Biochemist: The target is the nitroimidazole reductase NimA from Nocardiaceae.

Its sequence is: MSEPVTHPGGEPLSEDRCWEHLATSNLGRLIVVVEGRPEVFPVNYAVGDRTVVFRTGEGDKLAELTVYPNIAFEVDHVDETLAWSVVLHGRARTLTHYDEIQRAEELDLHAWAPGEKYNFVVIEPADLTGRRFTRTPA

The starting nanobody, numbered sequentially along its chain, is: QVQLVESGGGLVQAEGSLRLSCLVSGDILLFQPVGWYRQAPGKQREFVARIRYYNEIKYADSVRGRFTISKDNSKKTLYLQMGSLQPEDTAVYYCRLRADRIYWGQGTQVTVSS

Backbone model:
């Protein structure tokens, strides 16, 4: 009875599905508002325990604060068969405790510059929203 | 309530074959990244094989060419076909799924006799 229909805005993802999609990627964008201006930082991330974790390096503006109380984080993907995006709002904080740092080291984050010092930042979510397009073959 | 249950382990002679299965149950739509790890007596758990998003497959050097990972999305089942088994492959084999967090199975023992 019903005909197939494309969804111009995509299908909404539940929170669980958002996490599943985030787990399949490793590049996202962190948005921080500084003095009313958004700053955008591309980051290589991993999913922890319903958290997002990434490294910051020496001279990174993110490394200068221990807490960012209002951030957004975005990940998306597009290929021939599907597209999706996830936006997360929450807070970010730099890890300072050894146990957390050691667990972050085990998340398979790609090491970047040899010999460079780095910190781990965790994003603690308040909410997630996401959308998914299942592309219809021609 | 995601659960991973391994099966197919056992005792096998050197040069033999085994096929491990990992059934994933619970509310999971995306069945990846998913893979196999193993832990031999007195050693740390080590990576064996993994399927990532878009069917990207990676093997540990020690098993490349002998083991084949595959999955059946409709059955939510991950497989490890192990061939040319050697005594050093003796270990507990674990299934691992990364989603909102990392999920592990309880493991299945594989013992390869000389």
């Amino acid at each position: 009875m019903s005909e197939p229909v494309t969804h111009p805005g995509g299908e909404p993802l539940s929170e669980d599905r958002c996490w599943e999609h985030l787990a399949t990627s490793n590049l996202g964008r962190l948005i921080v508002v500084v003095e009313g201006r958004p700053e955008v930082f591309p980051v290589n991330y991993a999913v922890g325990d319903r958290t997002v974790v990434f490294r910051t390096g020496e001279g990174d503006k993110l490394a200068e604060l221990t807490v960012y109380p209002n951030i957004a984080f975005e990940v998306d993907h597009v290929d021939e068969t599907l597209a999706w995006s996830v936006v997360l709002h929450g807070r970010a904080r730099t890890l300072t405790h050894y146990d957390e740092i050691q667990r972050a080291e085990e998340l398979d984050l790609h090491a970047w510059a040899p010999g460079e010092k780095y910190n781990f930042v965790v994003i603690e979510p308040a909410d997630l929203t996401g959308r998914r397009f299942t592309r219809t073959p021609a | 309530q995601v659960q991973l249950v391994e099966s197919g382990g056992g005792l096998v002679q050197a040069e033999g074959s085994l096929r491990l299965s990992c059934l994933v149950s619970g509310d999971i739509l995306l069945f990846q990244p998913v893979g196999w790890y193993r832990q031999a007596p007195g050693k740390q758990r080590e990576f064996v094989a993994r399927i990532r998003y878009y069917n990207e497959i990676k093997y540990a050097d020690s098993v490349r060419g002998r083991f084949t990972i595959s999955k059946d999305n409709s059955k939510k089942t991950l497989y490890l076909q192990m061939g040319s088994l050697q005594p050093e492959d003796t270990a507990v084999y674990y299934c691992r799924l990364r989603a909102d967090r990392i999920y592990w199975g309880q493991g299945t023992q594989v013992t390869v006799s000389s």

Structural biologist: Every structure and binding effect here is a computational prediction, with no experimental measurement behind it.

Biochemist: The first round is D100Y, in CDR3. The binder's Asp100 lies against the target's Trp19 and Arg50, holding that arginine through a salt bridge and a hydrogen bond between their backbones. What's the binding outcome?

Structural biologist: A large predicted reduction, so the starting design remains the parent, the one we build on. The variant has no reliable bound pose. Tyrosine cannot form the salt bridge, and its ring may also fit poorly beside Trp19.

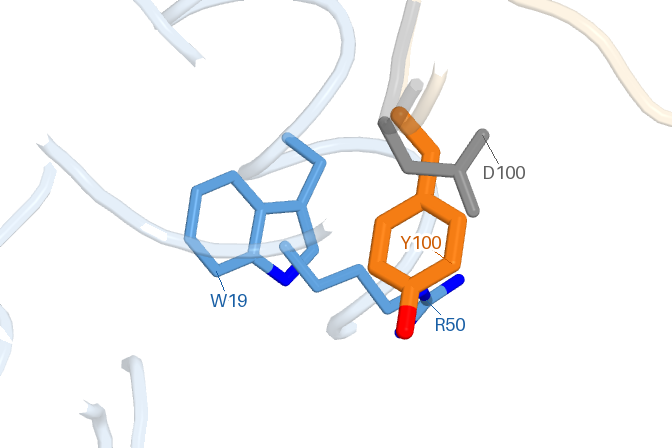
D100Y is overlaid on the parent's pose, with the old side chain in gray, the new one in orange, and the target's Trp19 and Arg50 in blue. The close-ups each come from a single predicted structure, whose polar contacts are dashed; the discussion ignores those that don't recur across predictions.

Biochemist: The binder's Arg52, in CDR2, only grazes the target's Asn26. Quick sanity check on R52N: gain, loss, or wash?

Structural biologist: A heavy computed loss, with no convincing placement on the target, so Arg52 stays. That faint contact doesn't explain so large an effect.

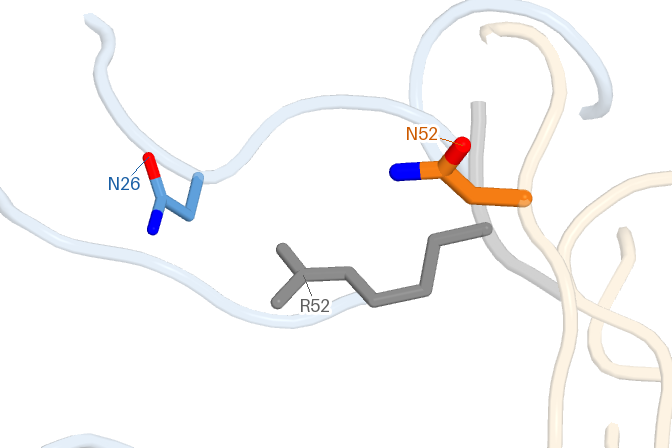
R52N is superimposed on the parent's pose near the target's Asn26.

Biochemist: Also in CDR2, Tyr54 rests against the target's His77 and Asp79 and hydrogen bonds to them. Can I order Y54F without worrying about losing binding?

Structural biologist: No, binding is predicted to drop sharply, and we keep the tyrosine. The variant's pose is uncertain. Phenylalanine retains the ring and lacks only the hydroxyl, which suggests that this parent depends on that group to engage the polar patch.

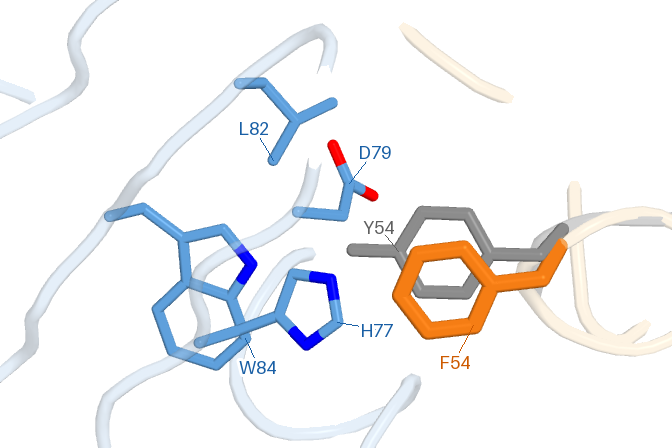
Y54F is laid onto the parent's pose beside the target's His77, Asp79, Leu82 and Trp84.

Biochemist: Back to the binder's Asp100, next to the target's Trp19 and paired with its Arg50. What's the binding outcome of D100S?

Structural biologist: A steep reduction in modelled binding, with no dependable pose, so the parent is unchanged. Serine is small, so crowding alone can't account for both replacements. The likelier common cause is removing the negative charge that faces the target's Arg50.

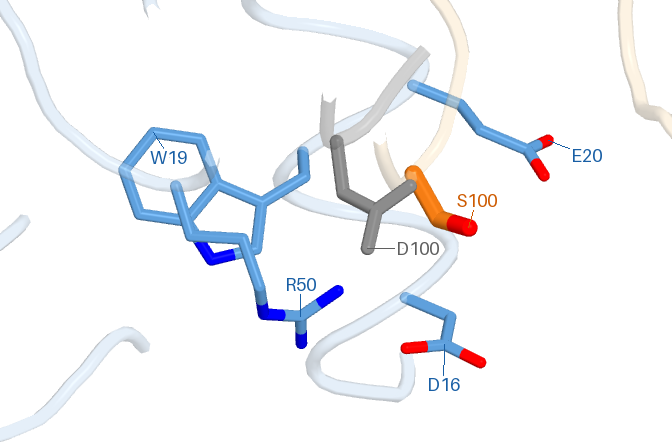
D100S is shown with the target's Asp16, Trp19, Glu20 and Arg50.

Biochemist: In CDR1, Leu29 leans on the target's Arg17, and its backbone hydrogen bonds to Glu20 in the same target helix. Is L29Y a gain, loss, or wash?

Structural biologist: A predicted loss, and the mutation is set aside. No clear binding arrangement emerges. A broad, rigid ring may be harder to accommodate against that helix than leucine is.

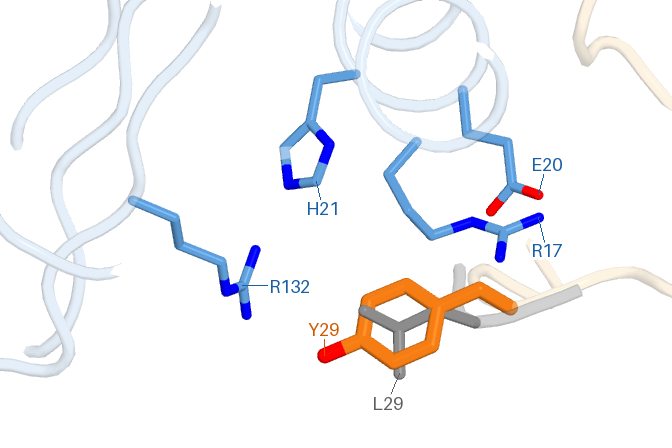
L29Y appears with the target's Arg17, Glu20, His21 and Arg132.

Biochemist: Then the binder still has Leu29 against the target's Arg17, with its backbone bond to Glu20. Can I order L29E without risking binding?

Structural biologist: Yes, binding is expected to improve, and this becomes the parent. Glu29 keeps the packing and the backbone bond while adding salt bridges to the target's Arg17 and Arg132. Its methylene groups can still lie along Arg17, and attraction to the arginines apparently outweighs repulsion from the target's nearby Glu20.

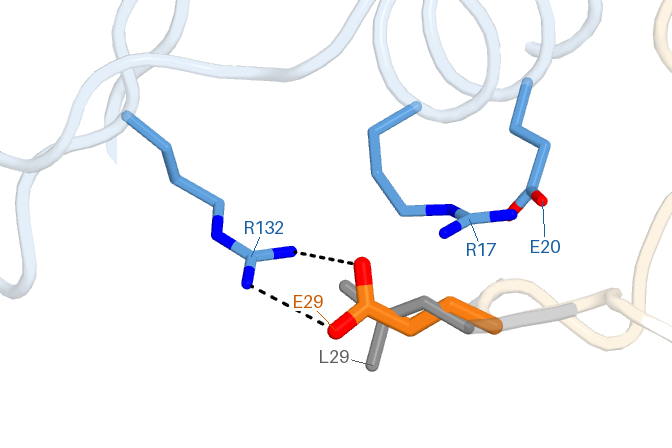
L29E is shown beside the target's Arg17, Glu20 and Arg132.

Biochemist: Next door, the binder's Leu30 nestles against the target's Glu20 and His21, with a hydrogen bond from its backbone to Glu20. What does L30N do to binding?

Structural biologist: It greatly reduces it in the prediction, so Leu30 stays. Asn30 keeps its contacts with Glu20 and even adds a hydrogen bond there, but loses the packing against His21. A polar side chain must shed water to make such a bond, so the return is probably too small to replace leucine's nonpolar contact.

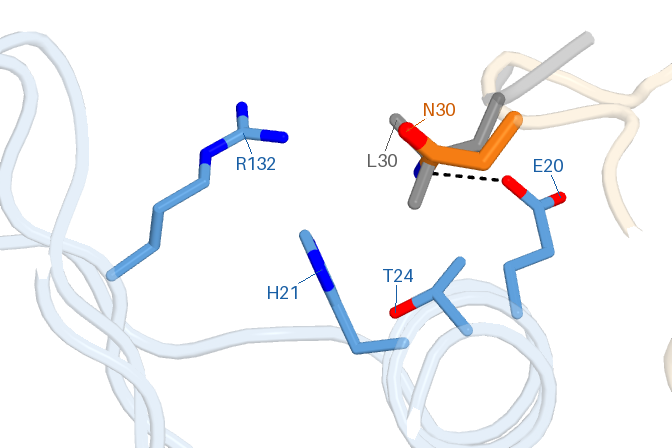
L30N is drawn with the target's Glu20, His21, Thr24 and Arg132.

Biochemist: In this parent, Arg98 of CDR3 hydrogen bonds to the backbone of the target's Leu107. Quick check on R98H: gain, loss, or wash?

Structural biologist: A computed gain, carried forward alongside L29E. His98 hydrogen bonds to the backbone of the target's Val47 instead. The shorter, less flexible side chain may be cheaper to fix in place, and it reaches the target loop that other CDR3 residues already engage.

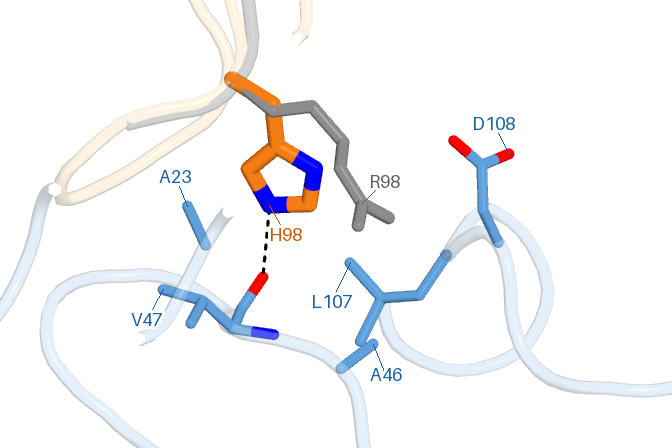
R98H appears among the target's Ala23, Ala46, Val47, Leu107 and Asp108.

Biochemist: The binder's Glu29 now lies along the target's Arg17, forms a salt bridge with it, and keeps the backbone bond to Glu20. Can I order E29R and expect binding to hold?

Structural biologist: No, predicted binding falls a long way, and Glu29 is retained. The variant can't be placed with confidence. Arginine would bring positive charge up to the target's Arg17 and Arg132, so electrostatics plausibly explains the trend here: acidic does best, neutral is intermediate, and basic does worst.

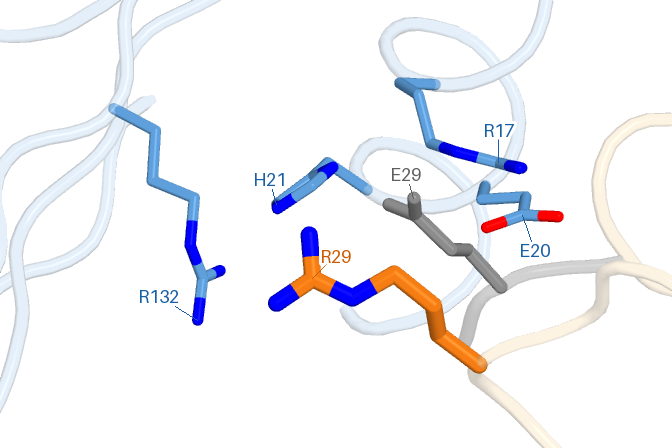
E29R is shown with the target's Arg17, Glu20, His21 and Arg132.

Biochemist: This round tries L30N on the parent carrying His98. The binder's Leu30 still touches the target's Glu20 and His21 and bonds to Glu20 through its backbone. What's the binding outcome?

Structural biologist: Again a large predicted reduction, so the parent stands. This time Asn30 retains only the backbone bond. That bond doesn't require leucine, which points to side-chain packing as the missing contribution.

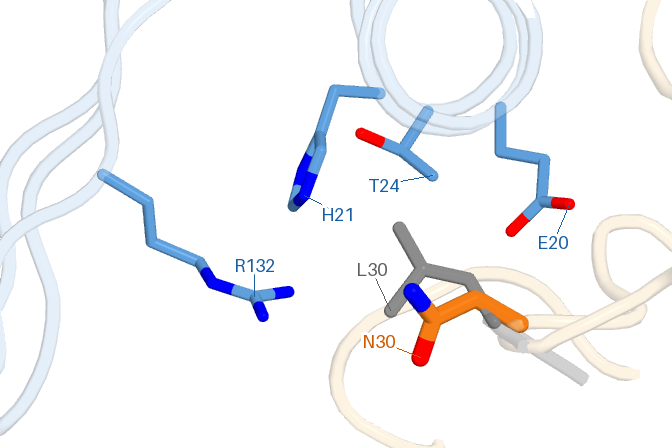
L30N is seen alongside the target's Glu20, His21, Thr24 and Arg132.

Biochemist: In CDR2, Tyr53 sits against the target's Thr24, His77 and Leu82. Gain, loss, or wash for Y53S?

Structural biologist: A modelled gain, so it joins L29E and R98H in the parent. Ser53 gives up His77 and Leu82 but stays against Thr24 and hydrogen bonds to that residue's backbone. The short side chain seems to put a hydroxyl where the target loop can use it, which may be worth more than the ring's wider contact.

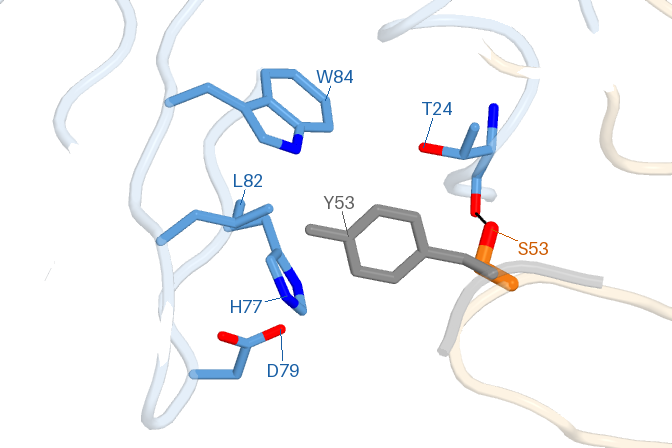
Y53S is drawn with the target's Thr24, His77, Asp79, Leu82 and Trp84.

Biochemist: The binder's Asp100 still contacts the target's Trp19 and Arg50, with the salt bridge and backbone bond to that arginine. Can I order D100R without worrying about binding?

Structural biologist: No, binding is expected to drop severely, and we keep Asp100. Arg100 preserves the Trp19 contact and the backbone bond, and finds salt bridges to the target's Asp16 and Glu20. However, it also sits near the target's positively charged Arg17 and Arg50. Together with tyrosine and serine, this suggests that new salt bridges elsewhere don't make up for losing the pairing with Arg50.

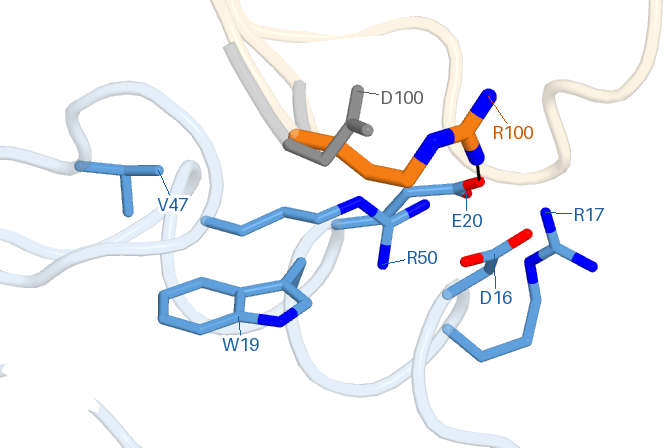
D100R appears with the target's Asp16, Arg17, Trp19, Glu20, Val47 and Arg50.

Biochemist: Arg101 in CDR3 presses against the target's Asp49 and forms a salt bridge with it, though it is also close to the like charge of the target's Arg50. What's the binding outcome of R101I?

Structural biologist: A major computed reduction, so Arg101 remains. Ile101 still touches Asp49, but both the attraction and the repulsion are gone. The salt bridge was probably worth more than the repulsion cost, and a hydrocarbon side chain is a poor partner for a carboxylate.

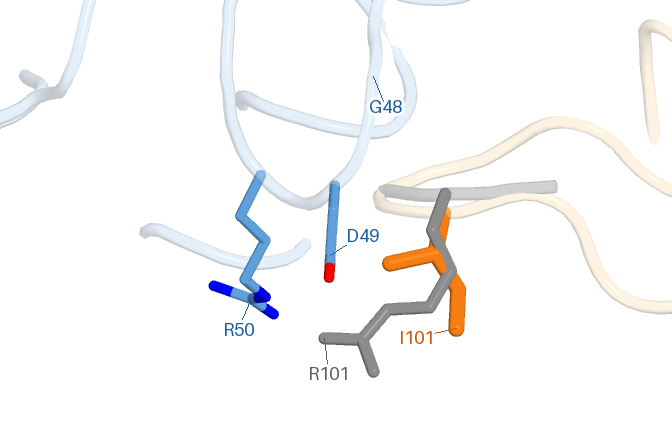
R101I is shown beside the target's Gly48, Asp49 and Arg50.

Biochemist: Return to the binder's Leu30, backbone-bonded to the target's Glu20 and tucked against it and His21. Sanity check on L30A: gain, loss, or wash?

Structural biologist: A large predicted loss, with no trustworthy pose, and the parent is kept. Alanine is nonpolar too, but presumably too short to cover the helix surface that leucine reaches.

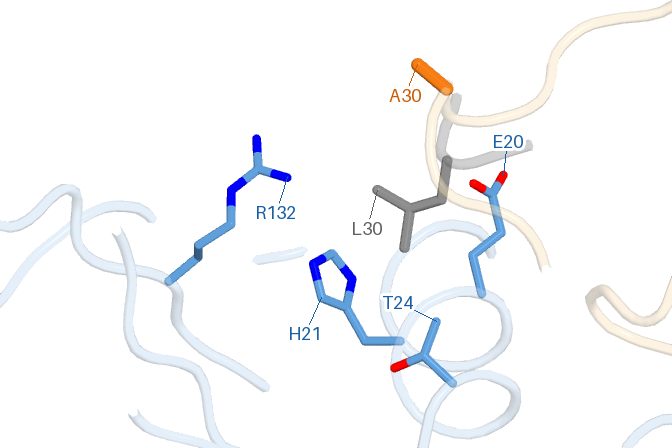
L30A is overlaid on the parent's pose with the target's Glu20, His21, Thr24 and Arg132.

Biochemist: L30E replaces that same leucine where it meets the target's Glu20 and His21. Can I order it without losing binding?

Structural biologist: No, modelled binding drops steeply, so leucine stays. The bound arrangement is unresolved, but glutamate would put negative charge against the target's Glu20. The chemistry that suits binder position 29 seems to be misplaced just one residue along.

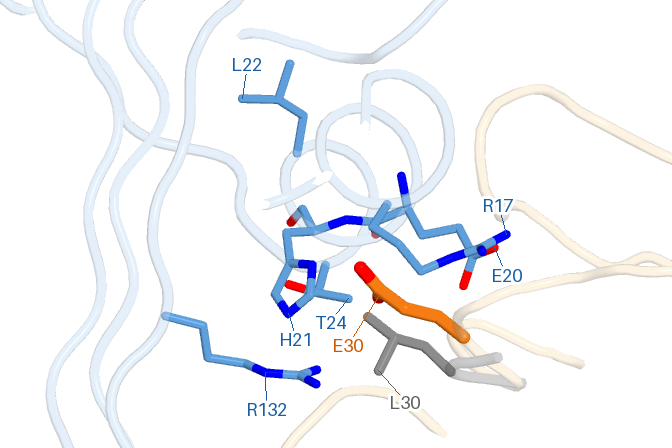
L30E is laid onto the parent's pose near the target's Arg17, Glu20, His21, Leu22, Thr24 and Arg132.

Biochemist: Which design comes out best overall?

Structural biologist: The one carrying L29E+R98H+Y53S. It is predicted to bind far better than the starting nanobody, and its interface is modelled with confidence.

Its sequence is: QVQLVESGGGLVQAEGSLRLSCLVSGDIELFQPVGWYRQAPGKQREFVARIRSYNEIKYADSVRGRFTISKDNSKKTLYLQMGSLQPEDTAVYYCRLHADRIYWGQGTQVTVSS

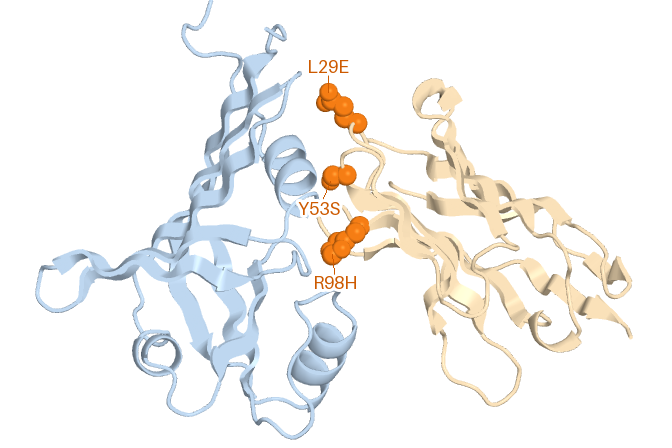
The whole final complex has the target in pale blue and the binder in pale orange, with the side chains changed by L29E+R98H+Y53S as orange spheres.

Biochemist: So what does this target want from a binder?

Structural biologist: In CDR1, the predictions favor acidic side chains followed by a sizable nonpolar one. The binder's Asp27 and Glu29 pair with the target's Arg17, and Glu29 also reaches its Arg132. The binder's Leu30 covers the target's Glu20 and His21.

In CDR2, they favor a small hydrogen-bonding residue at 53, facing the target's Thr24, and keeping Arg52 and Tyr54. The role of Arg52 is unexplained, and Tyr54 only rests on the target's His77 in the final model, so the case for its hydroxyl comes from the starting design.

In CDR3, they favor histidine at 98 for the target's Val47 backbone, then Asp100 and Arg101 to complement the target's Arg50 and Asp49, respectively. Elsewhere, the binder's Pro33 lies on the target's Ala23 and Thr24, and the binder's own Arg50 and Arg96 form salt bridges with the target's Asp108, though no round tests these residues or Asp27.

On the binder, the predictions argue against tyrosine or arginine at 29, a small, polar or acidic residue at 30, and giving up the charge at 100 or 101. An added hydrogen bond or salt bridge appears to be a poor trade when it costs the packing of Leu30 or the charge pairing of Asp100.